# Binding the chain end of a spore coat protein U domain

A phenylalanine ends the chain of this target, a spore coat protein U domain-containing protein from Pseudooceanicola. It lies on a β-strand, offering a binder both an aromatic ring and a backbone to pair with. Every structure and outcome described here comes from computation, not from measurement.

Target sequence: MRFLILALAACPAPMMAEGARMTLSCEVQTVCTQDGACKAAQDGREITVTPNNIDASGLGTYGVVIDGKGNETKGLSRTGPFLWQIGSYQIQTLTLTGETTALMIRQDTTPNGVVAPNAAVDFLTCEVTF

Starting design, a 71-residue minibinder: DEEREELKKLVISLLLSEKNFIDVKFDEEDPDKLYVTYKNKNGEEMNKPIYIPDDRKDAIEMVNMVIDFAR

That terminal residue is the target's Phe130. The binder's third strand pairs with it, while the second helix lies across a patch that includes the target's Ala20, Met22, Pro51 and Leu96. Charged target residues flank the patch: Arg78 meets the helix, and Glu99 meets both the helix and the second strand. Each step edits the binder and is compared with the current lead, the best design so far.

## Step 1: D58Y

Asp58, in the second helix, rests against the target's Gly19. Replacing it with tyrosine is predicted to weaken binding sharply. The ring still touches Gly19, but the binder's Glu61 loses the target's Ile54. The added bulk may displace the helix, though these contacts hardly explain so large an effect.

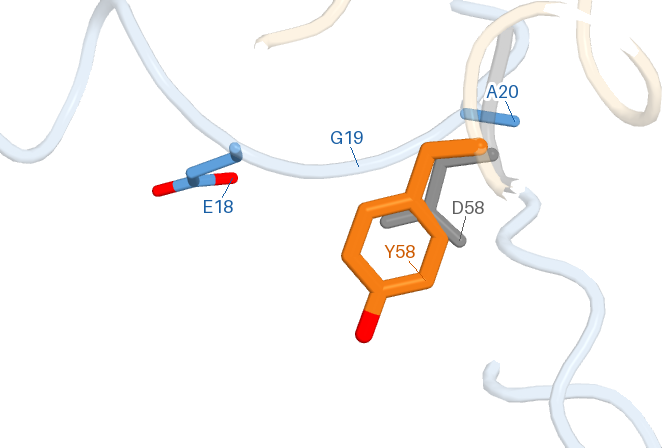
D58Y beside the target's Glu18, Gly19 and Ala20, with the old side chain gray, the new one orange and target residues blue. In every panel, a dashed line is a polar contact in that particular model; the text follows the consensus of the predictions, so the two can differ.

## Step 2: N40K

On the second strand, Asn40 packs against the target's Glu99 and hydrogen-bonds to it. Lysine here is predicted to weaken binding. It forms a salt bridge in place of that hydrogen bond, a poor trade perhaps because a long, flexible side chain costs more to hold still.

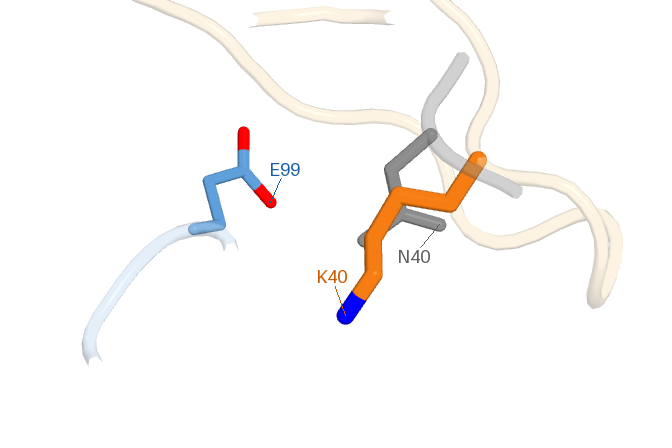
N40K with the target's Glu99.

## Step 3: M65I

Met65 reaches from the helix to the target's Ala20, Arg21, Met22, Pro51 and Phe130. With isoleucine, predicted binding is far weaker, and no reliable bound arrangement emerges. A shorter, β-branched side chain probably cannot fill the space that methionine threads through, and it suits a helix less well.

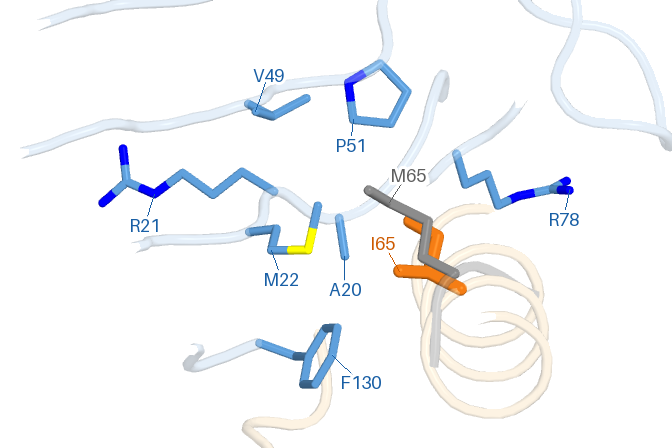
M65I among the target's Ala20, Arg21, Met22, Pro51 and Phe130.

## Step 4: Y38H, Y51M and N64Y

Tyr38 packs and hydrogen-bonds with the target's Glu99, Tyr51 pairs backbones with the target's Phe130, and Asn64 touches its Arg78. Together the edits are predicted to weaken binding. His38 keeps the hydrogen bond without the packing, and the other two positions keep their contacts. The binder's Met62 gains Phe130, but Asn40 leaves Glu99 and Glu61 loses its salt bridge to Arg78. Those polar losses may be the cause, though no single edit can be blamed.

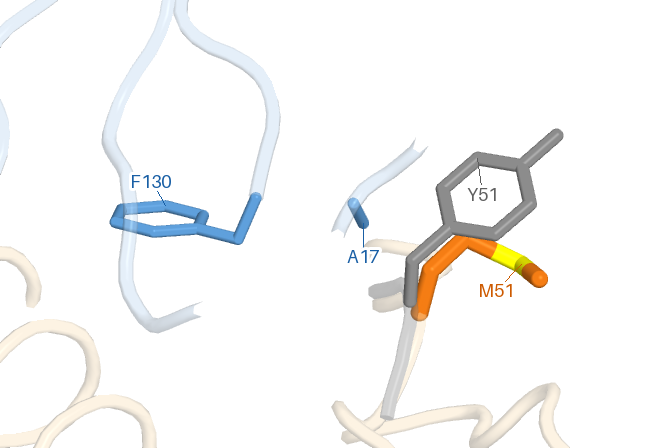
Y51M near the target's Ala17 and Phe130.

## Step 5: D58S, E61F and F69Y

Asp58 touches the target's Gly19, and Glu61 lies on its Ala20, Pro51 and Ile54 while bridging to Arg78. Phe69 covers the target's Leu96, Glu99, Val128 and Phe130. The combination is predicted to weaken binding greatly. Ser58 stays on Gly19, and Tyr69 adds a hydrogen bond to the Glu99 backbone, but Phe61 retains only Ile54. Losing glutamate's packing and charge is a plausible, unisolated cause.

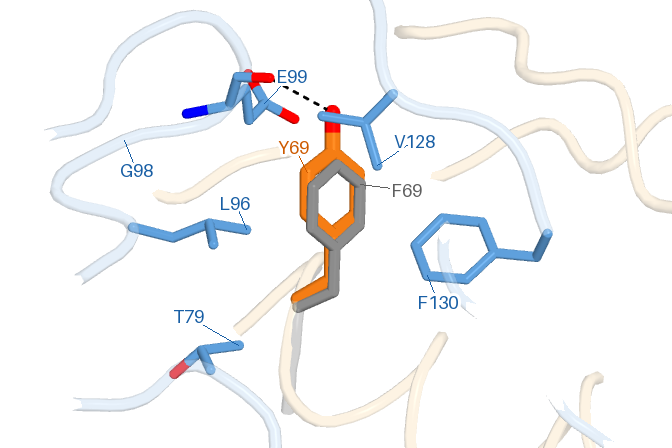
F69Y with the target's Leu96, Glu99, Val128 and Phe130.

## Step 6: M46F, D58V and E61M

Met46, on the third strand, only grazes the target's Glu99. Asp58 sits by the target's Gly19, and Glu61 spans from its Ala20 to Arg78. Predicted binding falls steeply, leaving no trustworthy complex to inspect. As in the previous step, both acidic residues are gone, which suggests that at least one matters.

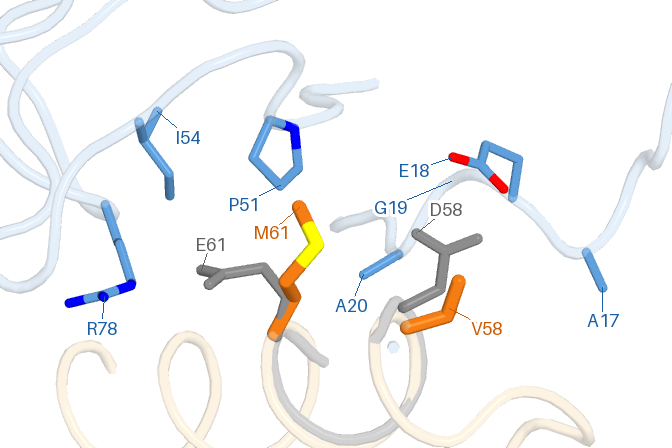
E61M and D58V facing the target's Gly19, Ala20, Pro51, Ile54 and Arg78.

## Step 7: M62Q

Met62, in the helix, touches only the target's Ala20. Glutamine is predicted to strengthen binding, and this design becomes the current lead. Gln62 keeps that contact and hydrogen-bonds to the backbone of the target's Arg21. An amide of similar length appears to satisfy a backbone group that methionine could not, outweighing the binder's Met65 slipping off Ala20 and Arg21.

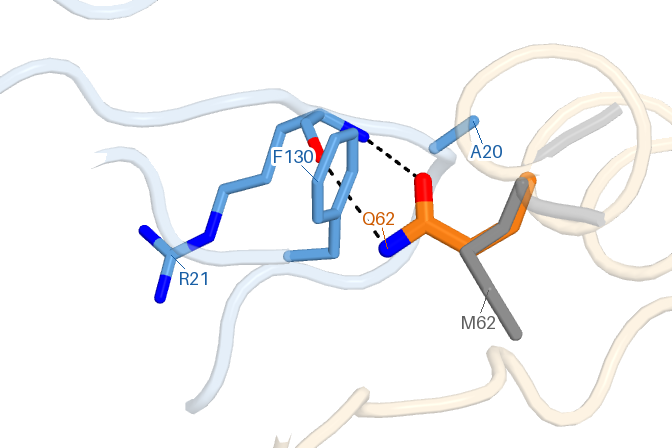
M62Q beside the target's Ala20, Arg21 and Phe130.

## Step 8: I50L, Y51A and F69L

Ile50 packs against the target's Phe130, Tyr51 pairs with its backbone, and Phe69 spans the target's Leu96, Glu99, Val128 and Phe130. These edits are predicted to weaken binding severely. Leu50 and Ala51 preserve their contacts, but Leu69 falls short of Leu96, and the binder's Pro53 loses the target's Glu18. The missing ring at 69 may leave the hydrophobic patch underfilled, although the other edits could contribute.

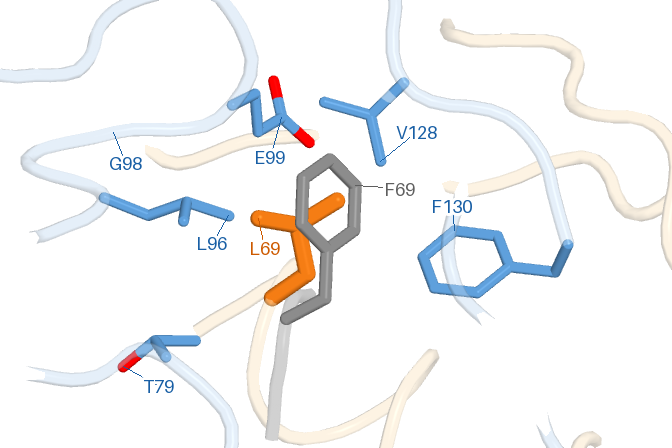
F69L with the target's Leu96, Glu99, Val128 and Phe130.

## Step 9: N64L

Asn64 leans from the helix onto the target's Arg78. Leucine leaves predicted binding about the same and is not kept. It touches the same arginine, so this contact seems not to need an amide.

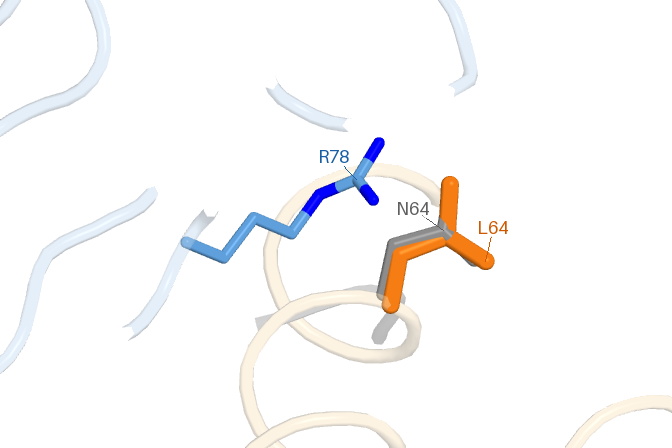
N64L next to the target's Arg78.

## Step 10: Y51D

Tyr51 holds the target's Phe130 through a backbone hydrogen bond. Aspartate makes little difference to predicted binding, and the current lead stands. Asp51 keeps the bond and adds some packing on Phe130. Strand pairing uses main-chain atoms, which probably explains the tolerance for so different a side chain.

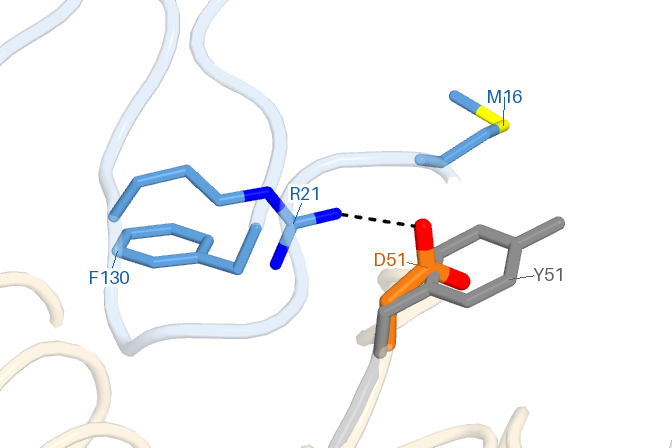
Y51D near the target's Met16, Arg21 and Phe130.

## Step 11: I50M, Y51H and F69Y

Ile50 and Tyr51 meet the target's Phe130 by side chain and backbone respectively, while Phe69 lies over its Leu96, Glu99, Val128 and Phe130. The trio is predicted to strengthen binding, and all three join Gln62 in the current lead.

Met50 stays on Phe130. His51 keeps the pairing, touches the target's Arg21 and hydrogen-bonds to its Gly19 backbone. Tyr69 retains the ring's contacts and bonds to the Glu99 backbone. The binder's Pro49 now also touches the target's Thr129 and pairs with Phe130. The added backbone bonds are a likely source of the gain, but the credit cannot be divided among the edits.

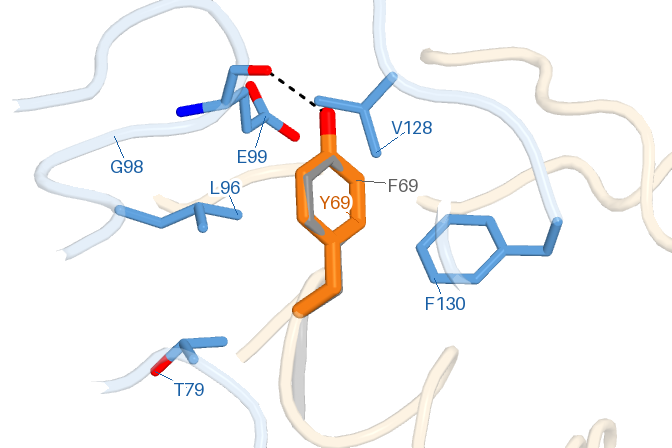
F69Y against the target's Leu96, Glu99, Val128 and Phe130.

## Step 12: H51S, D54N and E61I

His51 engages the target's Gly19, Arg21 and Phe130, and the binder's loop residue Asp54 brushes the target's Ala17. Glu61 combines packing with a salt bridge to the target's Arg78. The set is predicted to weaken binding and is dropped. Ser51 keeps only the strand pairing, Asn54 remains peripheral, and Ile61 packs as before without the salt bridge. The binder's Pro49 bond to Phe130 and Met65 contact with it also go, so several losses probably add up.

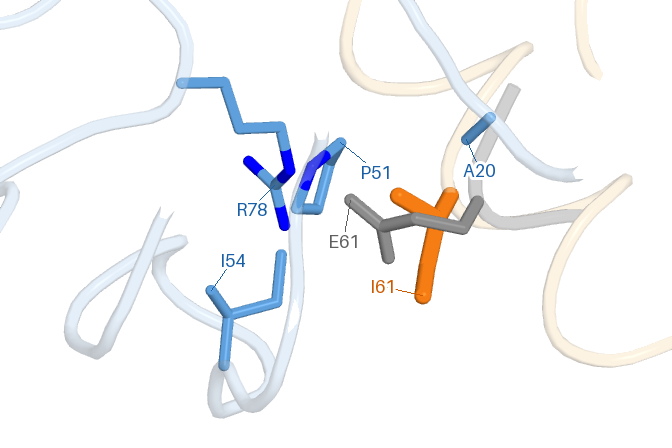
E61I with the target's Ala20, Pro51, Ile54 and Arg78.

## Step 13: M46Y, Q62W and Y69H

In the current lead, Met46 touches the target's Glu99, and Gln62 lies on its Ala20 and Phe130 while bonding to the Arg21 backbone. Tyr69 covers the patch around the target's Leu96 and bonds to the Glu99 backbone. Binding is predicted to be much weaker. Tyr46 still meets Glu99, but Trp62 and His69 each give up a backbone bond, His69 misses Leu96, and the binder's Asn40 releases Glu99. A new salt bridge from the binder's Lys48 to Glu99 apparently cannot compensate.

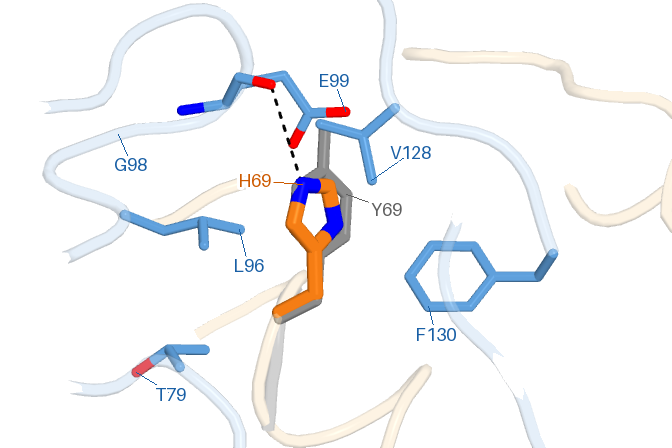
Y69H with the target's Leu96, Glu99, Val128 and Phe130.

## Step 14: Y38K, P49I and V66A

Tyr38 holds the target's Glu99, Pro49 touches its Thr129 and pairs with Phe130, and Val66 packs on the Phe130 ring. A large loss of binding is predicted. Lys38 exchanges packing and a hydrogen bond for a salt bridge, Ile49 scarcely reaches Phe130, and Ala66 still touches it. The binder's Asn40 leaves Glu99, and Lys48 loses its bond to the target's Val128 backbone. The whole strand contact seems to loosen, with no edit individually implicated.

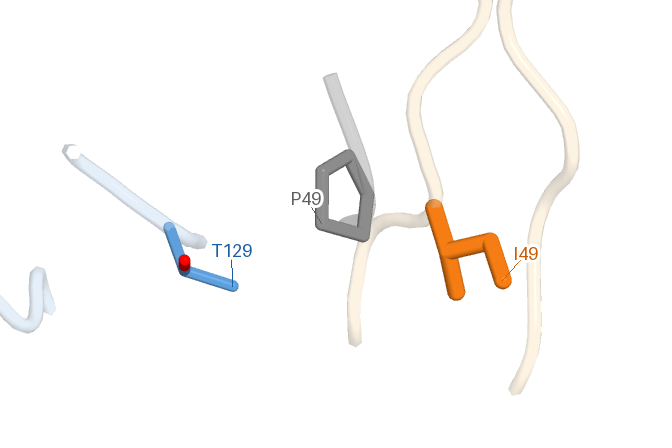
P49I beside the target's Thr129.

## Step 15: I52V

Ile52, in a binder loop, makes no lasting contact with the target. Predicted binding is essentially unchanged with valine, which is not adopted. It too stays clear of the target, so trimming a carbon presumably goes unnoticed at the interface.

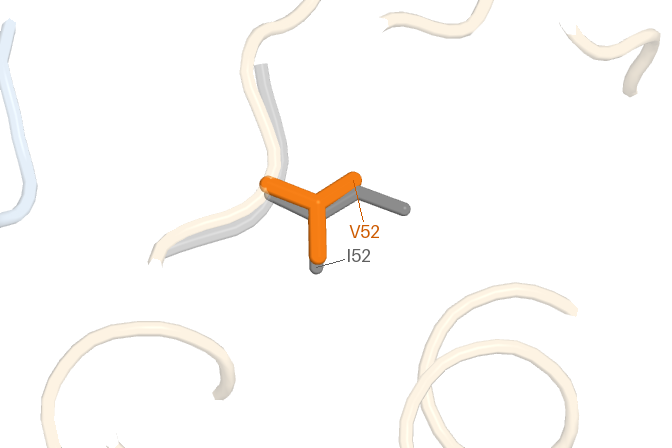
I52V, with no target residue near enough to draw.

## Step 16: P49R

Pro49 touches the target's Thr129 and pairs backbones with its Phe130. Arginine is predicted to bind about equally well, so proline stays. Arg49 loses Thr129 but keeps the backbone bond, which appears to be the more important contact.

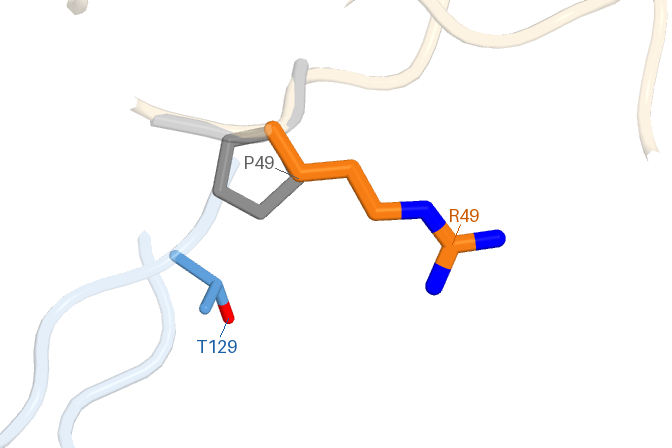
P49R beside the target's Thr129.

## Step 17: P49T

The same proline, resting on the target's Thr129 and bonded to its Phe130, becomes threonine. Predicted binding hardly moves, and the current lead is retained. Thr49 also keeps only the backbone bond. Since threonine is β-branched like isoleucine, branching alone is unlikely to explain step 14.

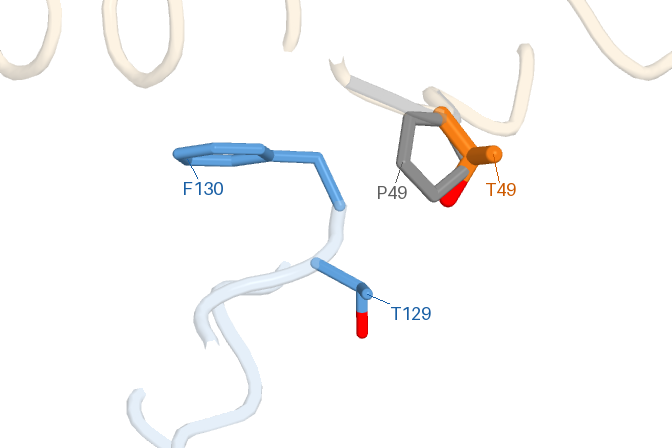
P49T with the target's Thr129 and Phe130.

## Step 18: D68E

Asp68, in the helix, packs against the target's Arg78 and forms a salt bridge with it. Lengthening it to glutamate has no clear effect on predicted binding and is not carried forward. Both contacts survive, probably because flexible side chains can absorb the extra carbon.

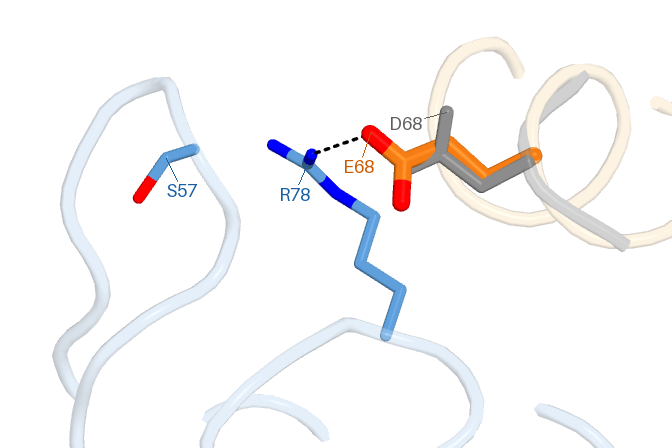
D68E near the target's Ser57 and Arg78.

## Step 19: Y69S

Tyr69 lies across the target's Leu96, Glu99, Val128 and Phe130 and bonds to the Glu99 backbone. Serine is predicted to weaken binding drastically and is rejected. Ser69 touches only Phe130, and the binder's Asn40 stops packing on Glu99. A hydroxyl evidently needs the ring to carry it into place, and without that ring much of the patch is left uncovered.

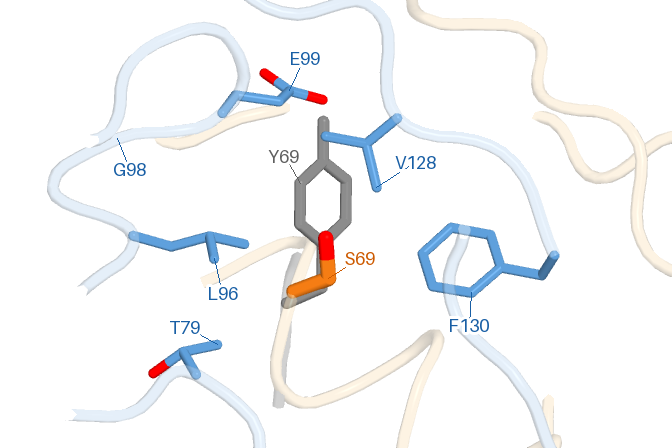
Y69S with the target's Leu96, Glu99, Val128 and Phe130.

## The resulting design

The best design is that of step 11, carrying I50M, Y51H, M62Q and F69Y. It is predicted to bind far more strongly than the starting design, with a confidently modelled interface.

Final sequence: DEEREELKKLVISLLLSEKNFIDVKFDEEDPDKLYVTYKNKNGEEMNKPMHIPDDRKDAIEQVNMVIDYAR

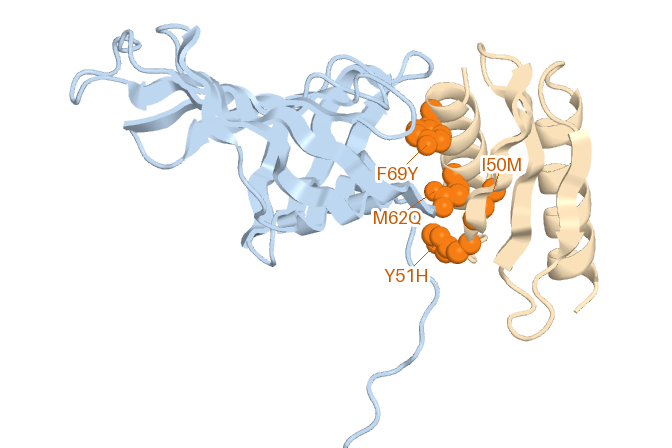
The final complex, with the target pale blue, the binder pale orange and side chains that differ from the start as orange spheres.

## What this target wants

The predictions favor a binder that surrounds the target's Phe130, pairing with its backbone through positions 49 and 51 and packing its ring with residues such as Met50, Met65 and Val66. Position 65 favors methionine over branched isoleucine. Position 69 favors a large aromatic ring that reaches the target's Leu96, as phenylalanine and tyrosine do.

Around this core, the favored side chains hydrogen-bond to the target's backbone. Gln62 to Arg21 is the best-supported case, while His51 to Gly19 and Tyr69 to Glu99 help only as part of a group, so far as these steps show. The target's Glu99 is served by the binder's Tyr38 and Asn40, and its Arg78 by Glu61 and either acid at 68. Every design lacking Glu61 fares worse, though always with other edits present.

Binder positions 49, 52 and 64 tolerate the single substitutions tried, as does 51 before histidine is installed. The predictions argue against tyrosine in place of Asp58, a small residue at 69, and trading the neutral hydrogen bonds to Glu99 for lysine salt bridges.